# Nanobody recognition of a strand and helix on PqqD

An exposed β-strand lying beside a helix poses two chemical problems at once. A binder must align its backbone with the strand's hydrogen-bonding groups, and it must cover nonpolar side chains while accommodating the charges around them. Such a site was examined here on coenzyme PQQ synthesis protein D (PqqD) from Actinomycetes, using a 113-residue nanobody. All structures and effects on binding came from computational prediction, and none was measured.

Target sequence: MILALADGVSFRQTNTGLVMLFNRVSGIMYELNETAAEIAKIVADGATRLDELVDRMCVAFDGDSALIGEDTRRFVSDFIKLGIVTAREGED

Starting nanobody: DVQLQASGGGSVQAGGSLRLSCVASQNVFIASEAGWYRQVPGSQRERVALIFGSIKIYAGSVEGRFTISRDNAKNSIYLQMNNLKPEDSAVYYCRALDSNDYWGQGTQVTVSS

Co-folded model of the target and the binder:
Amino acid sequence: MILALADGVSFRQTNTGLVMLFNRVSGIMYELNETAAEIAKIVADGATRLDELVDRMCVAFDGDSALIGEDTRRFVSDFIKLGIVTAREGED
Amino acid sequence: DVQLQASGGGSVQAGGSLRLSCVASQNVFIASEAGWYRQVPGSQRERVALIFGSIKIYAGSVEGRFTISRDNAKNSIYLQMNNLKPEDSAVYYCRALDSNDYWGQGTQVTVSS
């Protein structure tokens, strides 16, 4: 599974330091917690395999790697459902 | 049977603040899409702020001024509204959507210039 930000979605940081995603087409703002913001940052830097994303999240955050991986997959599912991340199967 | 009770509306001057509350009779906010809509007479209800999982979603017109929150121990969601403008005047409805679609009865917000 290869992940990317949907077209028209970009980062925004408020005056208070909150990390947001902005969809230029819909005008909708998405406020992210620290974990979701890191996922979005990694995916925005380039098309990202889900297993690579999980590995990078385990490096970025302290804690049980299994729990971090589960949370990462849940956030990715939510991002896809909201239409702010796109996913495609990786093929040779 | 789930009941949603919205409260906290009122009349304020432009630039003022209000805090809306929505209390559910059962624990419907944890695993659901929940949030606030508003309606001006003659228009359809518009989405204001939602919680979807751990992600908070705002209409662009209220970003930076409104904050949605959830207190699972009290079966409640809240909408903190700062720097209110006359165009924010509306009836505000809370909603919880899981397997069923629940709506509160609404609370009136009136912002005078």
């Amino acid at each position: 599974m290869i992940l990317a930000l949907a077209d028209g979605v970009s980062f925004r940081q408020t005056n208070t330091g909150l990390v947001m995603l902005f969809n230029r087409v819909s005008g909708i703002m998405y406020e992210l917690n620290e974990t979701a913001a890191e996922i979005a940052k990694i995916v925005a830097d380039g098309a990202t395999r889900l297993d690579e994303l999980v590995d990078r999240m385990c490096v970025a955050f302290d804690g049980d790697s299994a729990l971090i991986g589960e949370d990462t997959r849940r956030f990715v599912s939510d991002f896809i459902k909201l239409g702010i991340v796109t996913a495609r199967e990786g093929e040779d | 049977d789930v009941q949603l009770q919205a409260s906290g509306g009122g009349s304020v001057q432009a630039g003022g603040s209000l805090r809306l509350s929505c209390v559910a009779s059962q624990n419907v906010f944890i695993a659901s899409e929940a949030g606030w809509y508003r309606q001006v007479p003659g228009s359809q209800r518009e989405r204001v702020a939602l919680i979807f999982g751990s992600i908070k979603i705002y209409a662009g017109s209220v970003e930076g001024r409104f904050t949605i929150s959830r207190d699972n121990a009290k079966n409640s969601i809240y909408l903190q509204m700062n720097n209110l403008k006359p165009e924010d005047s509306a009836v505000y409805y809370c909603r919880a959507l899981d397997s069923n679609d629940y709506w509160g009865q609404g609370t009136q917000v009136t912002v005078s210039s």

Residues were numbered sequentially along each chain, without an antibody numbering scheme. Each round introduced several swaps into the parent sequence, meaning the best design up to that point, and was judged against it.

## CDR2 along the target strand

Round 1 combined Ser54Gly, Ile57Val and Tyr58Trp in the binder's CDR2. Ser54 had rested on target Phe75 and Ile57 on target Tyr30 and Leu82, while the backbone of Tyr58 hydrogen-bonded to that of target Met29. Engineered into the parent sequence, these swaps loosened predicted binding. The variant could not be placed reliably, so its contacts were unknown, although trimming two packed side chains may have left gaps.

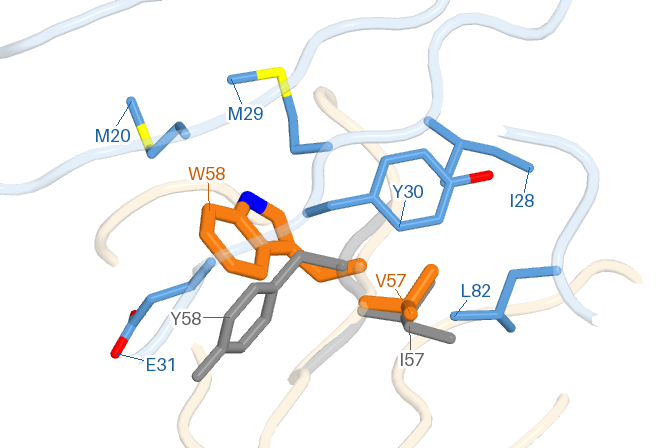
Binder swaps Tyr58Trp and Ile57Val near target Met29, Tyr30 and Leu82, with old side chains gray, new ones orange and target residues blue. These views use one predicted model apiece and draw its polar contacts as dashes; the discussion ignores those that don't recur across predictions.

Round 2 introduced Lys56Phe and Tyr58Asp. Binder Lys56 had lain against target Glu31 and shared a backbone hydrogen bond with it, extending the pairing between Tyr58 and target Met29. With these swaps, binding was likely to be far poorer. No dependable arrangement of the complex emerged. Removing a positive charge and adding a negative one near a glutamate was plausibly unfavorable.

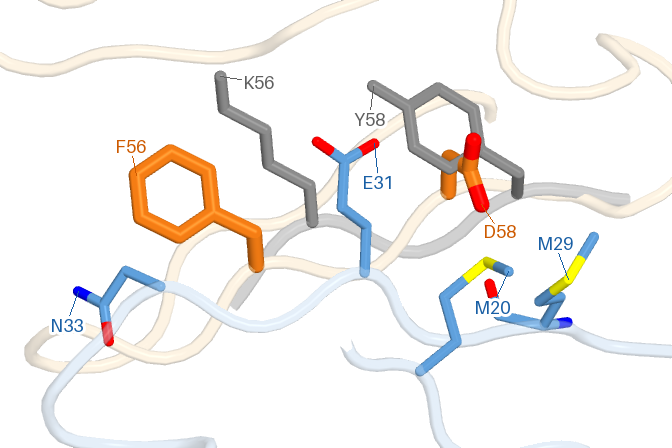
Binder swaps Tyr58Asp and Lys56Phe near target Met20, Met29 and Glu31.

Round 3 made Ser54Met, Ile55Leu and Ile57Ala. Between the binder's Ser54 and Ile57, Ile55 had sat among target Tyr30, Leu32, Phe79 and Leu82. In the modelled complex, the variant bound much less favorably than the parent sequence, and its position was uncertain. Isoleucine's β-branched shape suits an extended backbone, so losing both isoleucines may have disturbed strand geometry as well as packing.

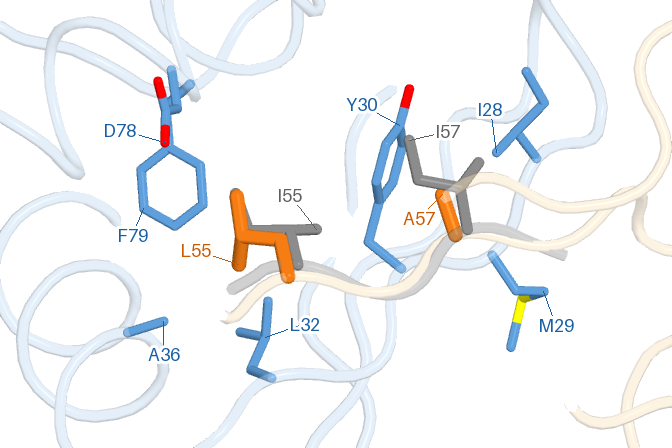
Binder swaps Ile55Leu and Ile57Ala near target Tyr30, Leu32 and Phe79.

Round 4 brought together Phe52Leu, Ser54Lys, Ile55Gly and Tyr58Leu. Besides the three positions already described, this altered binder Phe52, which had covered Asp78, Lys81 and Leu82 on the target helix. Predicted binding afterwards was much weaker, with no trustworthy docking geometry. Glycine at position 55 removed a central hydrophobic side chain, a likely cost that could not be separated from the others.

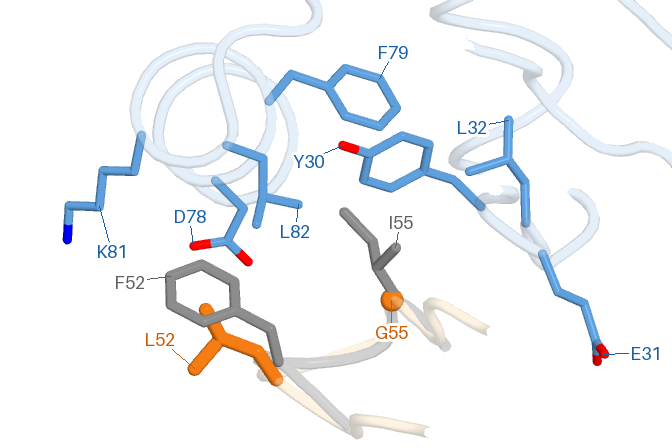
Binder swaps Ile55Gly and Phe52Leu, laid onto the parent's pose near target Tyr30, Phe79 and Leu82.

Round 5 applied Lys56Arg, Ile57Asp and Tyr58Trp to the stretch that had contacted target Glu31, Tyr30, Leu82 and Met29. The binder ended up binding far worse in the prediction and could not be located with confidence. Arginine conserved the charge at position 56, but aspartate at 57 would have pressed a carboxylate, which is costly to strip of water, against a largely nonpolar surface.

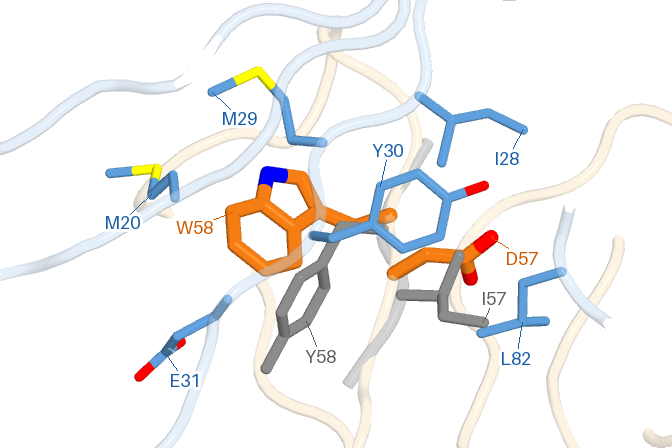
Binder swaps Tyr58Trp and Ile57Asp near target Met29, Tyr30 and Leu82.

Round 6 paired Phe52Asp with Tyr58Leu, replacing the ring on the target helix and the residue that paired with target Met29. Introduced into the parent sequence, they greatly loosened computed binding. The complex was again unresolved. Both aromatic rings were gone, and the new aspartate may also have been repelled by target Asp78.

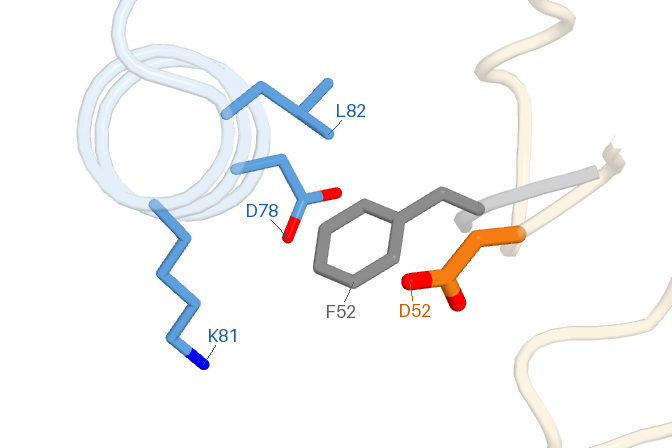
Binder swap Phe52Asp, laid onto the parent's pose near target Asp78, Lys81 and Leu82.

## The helix contact and the surrounding loops

Round 7 tested Gly53Arg and Ser54Ala. Binder Gly53 had only grazed target Asp78, and Ser54 had rested on target Phe75. With both swaps, binding was expected to be better, and the variant became the parent sequence. Arg53 lay against Asp78 and formed a salt bridge with it, despite approaching the like charge of target Arg74. Ala54 stayed on Phe75, while binder Phe52 lost touch with target Lys81. The ion pair, a less polar neighbor for Phe75, or both could have supplied the gain.

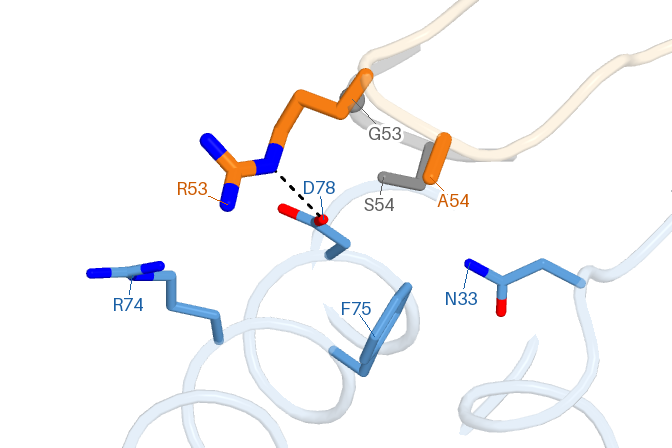
Binder swaps Ser54Ala and Gly53Arg near target Arg74, Phe75 and Asp78.

Round 8 comprised Phe52Leu, Arg53Gly, Ile55Thr and Tyr58Phe. The original residues had provided helix packing, the salt bridge to target Asp78, the central hydrophobic contact and the backbone bond to target Met29, respectively. The variant was modelled as binding far less favorably, without a credible pose. Threonine retained β-branching but was smaller and more polar than isoleucine, which may have compounded the loss of the salt bridge.

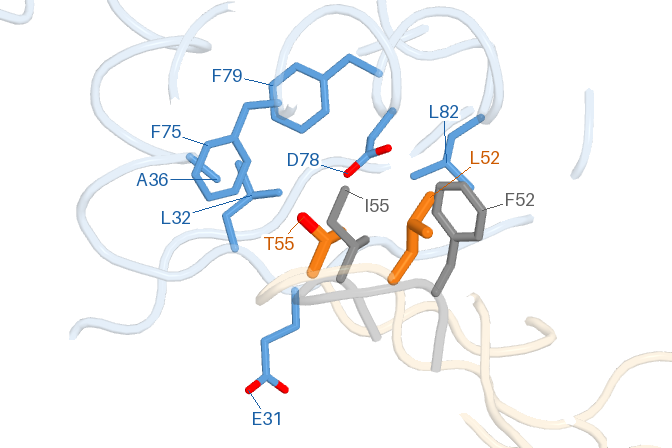
Binder swaps Ile55Thr and Phe52Leu near target Leu32, Asp78, Phe79 and Leu82.

Round 9 placed Leu97Ile and Ser99Gly in the binder's CDR3, where neither residue had consistently touched the target. Computed binding was about the same, and the swaps were not retained. The replacements made no stable contact either, in keeping with a loop lying outside the interface.

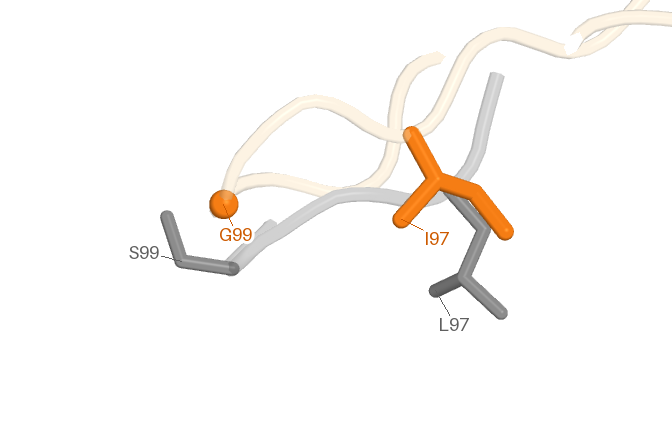
Binder swaps Leu97Ile and Ser99Gly, with no target residue near enough to be drawn.

Round 10 involved Ile55Leu, Lys56Asn, Ile57Val and Tyr58Trp, spanning the segment that ran along target Met29 to Glu31 and packed against target Phe79 and Leu82. The binder was predicted to end up binding much worse, and no reliable placement was found. Three swaps preserved the general chemistry of the side chain, which suggested that exact shape mattered, although the lysine's charge was also lost.

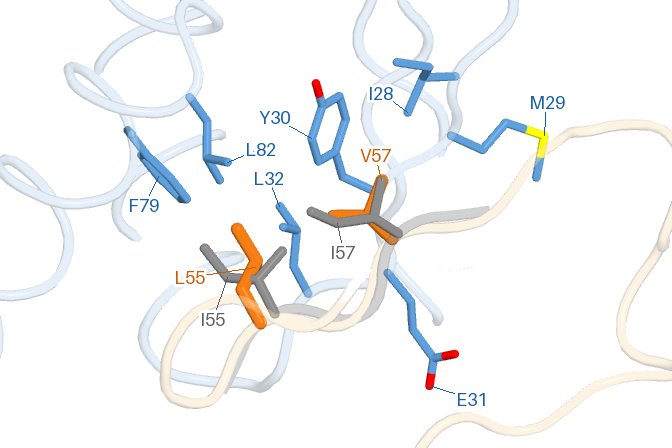
Binder swaps Ile55Leu and Ile57Val near target Tyr30, Leu32, Phe79 and Leu82.

Round 11 joined Ala31Gly and Ala34Ser in CDR1 with Arg53Asn. The binder's alanines had made no lasting contact, whereas Arg53 had held the salt bridge to target Asp78. These swaps roughly preserved predicted binding, and the parent sequence stood. Asn53 hydrogen-bonded to Asp78, and the CDR1 residues remained out of contact. A neutral donor apparently sufficed, perhaps because it also avoided repulsion from target Arg74.

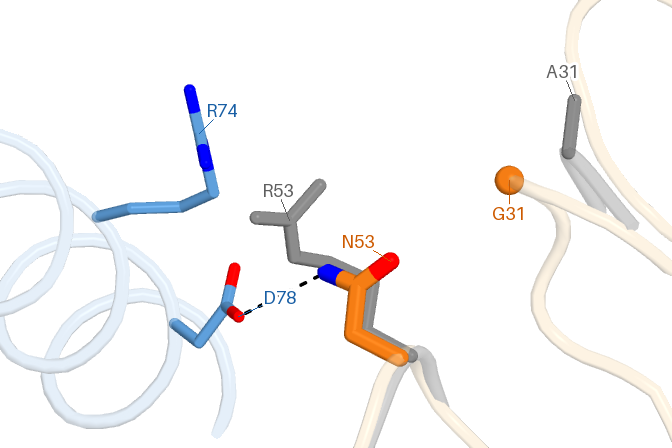
Binder swaps Arg53Asn and Ala31Gly, shown with target Arg74 and Asp78.

Round 12 consisted of Ile30Ser and Ala34Ser in the binder's CDR1 and Asn100Gly in CDR3. None of these positions had steadily engaged the target. With the swaps made, binding was likely to be better, and all three were carried forward. The new residues did not engage it either, so contacts left the improvement unexplained.

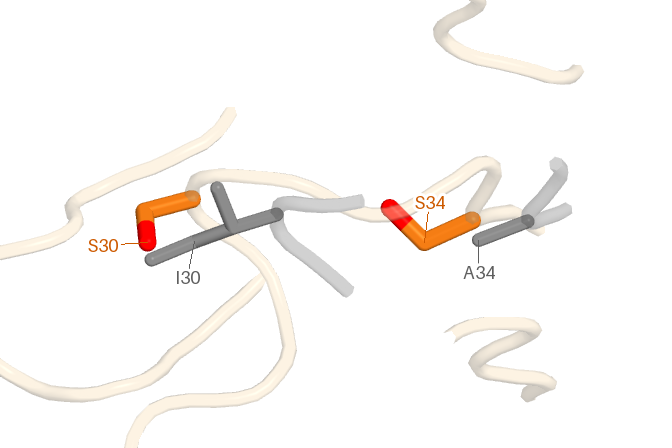
Binder swaps Ile30Ser and Ala34Ser, with no target residue close enough to appear.

## The CDR2 turn beside target Phe75 and Asp78

Round 13 introduced Arg53Trp, Ala54His and Tyr58Arg, at residues that had contacted target Asp78, Phe75 and Met29, respectively. In the model, this variant bound far less favorably than the parent sequence and had no well-defined position. Two bulky rings may have crowded the turn against the helix, though the salt bridge and the tyrosine were removed at the same time.

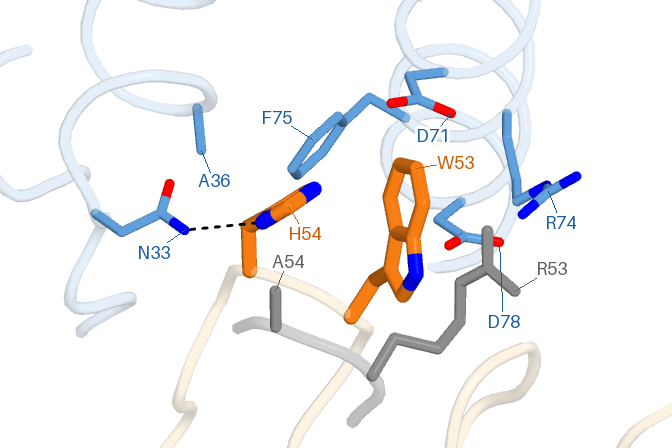
Binder swaps Ala54His and Arg53Trp near target Arg74, Phe75 and Asp78.

Round 14 combined Ala31Gly, Ser32Pro, Arg53Asn and Asp98Lys. Of these binder residues, only Arg53 had been in steady contact, through its ion pair with target Asp78. Predicted binding was stronger, and the variant became the parent sequence. Asn53 both hydrogen-bonded to Asp78 and packed against it, and binder Phe52 regained target Lys81. The other three positions stayed out of contact. Since Ala31Gly and Arg53Asn had brought no gain in round 11, the proline, the charge reversal or the altered background may have contributed indirectly.

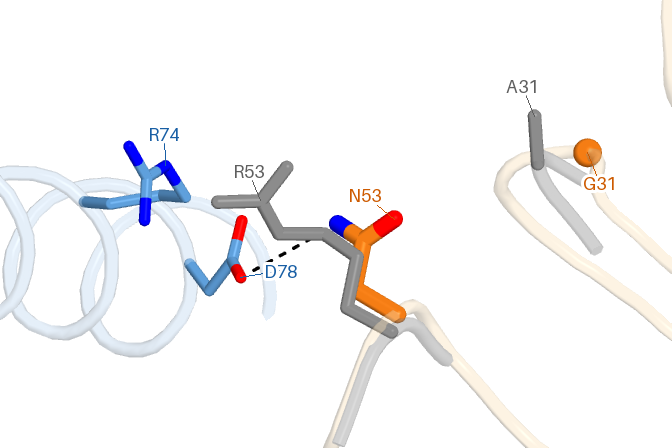
Binder swaps Arg53Asn and Ala31Gly, drawn with target Arg74 and Asp78.

Round 15 made Phe52Asn, Ala54Ser and Lys56His. Binder Phe52 had covered target Asp78, Lys81 and Leu82, Ala54 had touched target Phe75, and Lys56 had paired with target Glu31. The binder ended up with far worse modelled binding. Ser54 still met Phe75, and His56 kept the backbone bond but lost the packing on Glu31. Asn52 merely brushed Asp78, while binder Asn53 ceased packing on Asp78 and Ile55 on Leu82. The phenyl ring had probably helped seat its neighbors against the helix.

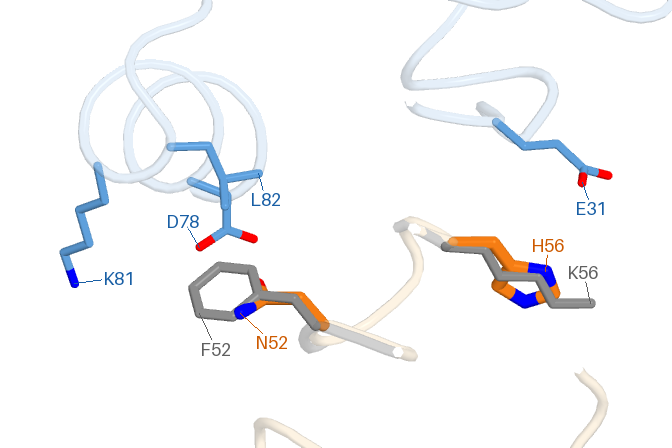
Binder swaps Lys56His and Phe52Asn near target Glu31, Asp78, Lys81 and Leu82.

Round 16 returned three binder positions to their starting residues through Ser30Ile, Asn53Gly and Gly100Asn. Only Asn53 had been in sustained contact, with target Asp78. Engineered into the parent sequence, the swaps sharply loosened predicted binding and were discarded. None of the replacements held on to the target. The missing hydrogen bond was a plausible cause, but two of the round 12 swaps had also been undone.

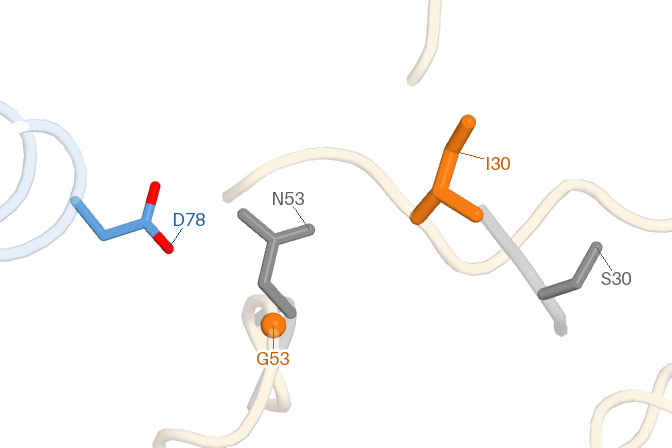
Binder swaps Asn53Gly and Ser30Ile, shown with target Asp78.

## What the site favored

The best design came from round 14. It differed from the start by Ile30Ser, Ala31Gly, Ser32Pro, Ala34Ser, Gly53Asn, Ser54Ala, Asp98Lys and Asn100Gly. Its predicted binding was far better than that of the starting nanobody, although the interface was modelled with only moderate confidence.

Final nanobody: DVQLQASGGGSVQAGGSLRLSCVASQNVFSGPESGWYRQVPGSQRERVALIFNAIKIYAGSVEGRFTISRDNAKNSIYLQMNNLKPEDSAVYYCRALKSGDYWGQGTQVTVSS

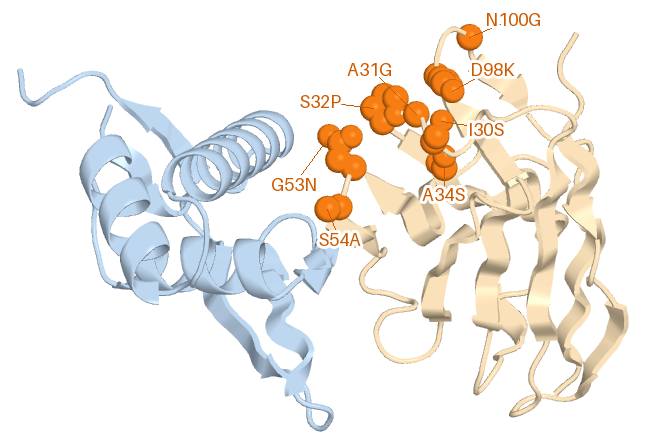
The final complex, with the target pale blue, the binder pale orange and side chains that differ from the start as orange spheres.

The predictions favored an interface carried by CDR2 and the adjoining framework. Binder Lys56, Tyr58 and Gly60 paired through their backbones with target Glu31, Met29 and Gly27, and binder Glu63 packed on Met29. The preferred nonpolar residues were Phe52 on the target helix, Ile55 against target Tyr30, Phe79 and Leu82, and Ile57 against Tyr30 and Leu82. Position 53 was best served by a hydrogen-bond donor for target Asp78, either asparagine or arginine, and position 54 by a small side chain such as alanine against target Phe75. CDR1 and CDR3 tolerated change and appeared to matter only indirectly.

The predictions argued against bulk at position 54, glycine at 53 and acidic residues on the hydrophobic patch. Every variant that replaced binder Phe52, Ile55, Lys56, Ile57 or Tyr58 fared worse, even when the replacements were similar. Because none was changed alone, the evidence favored preserving these five as a group.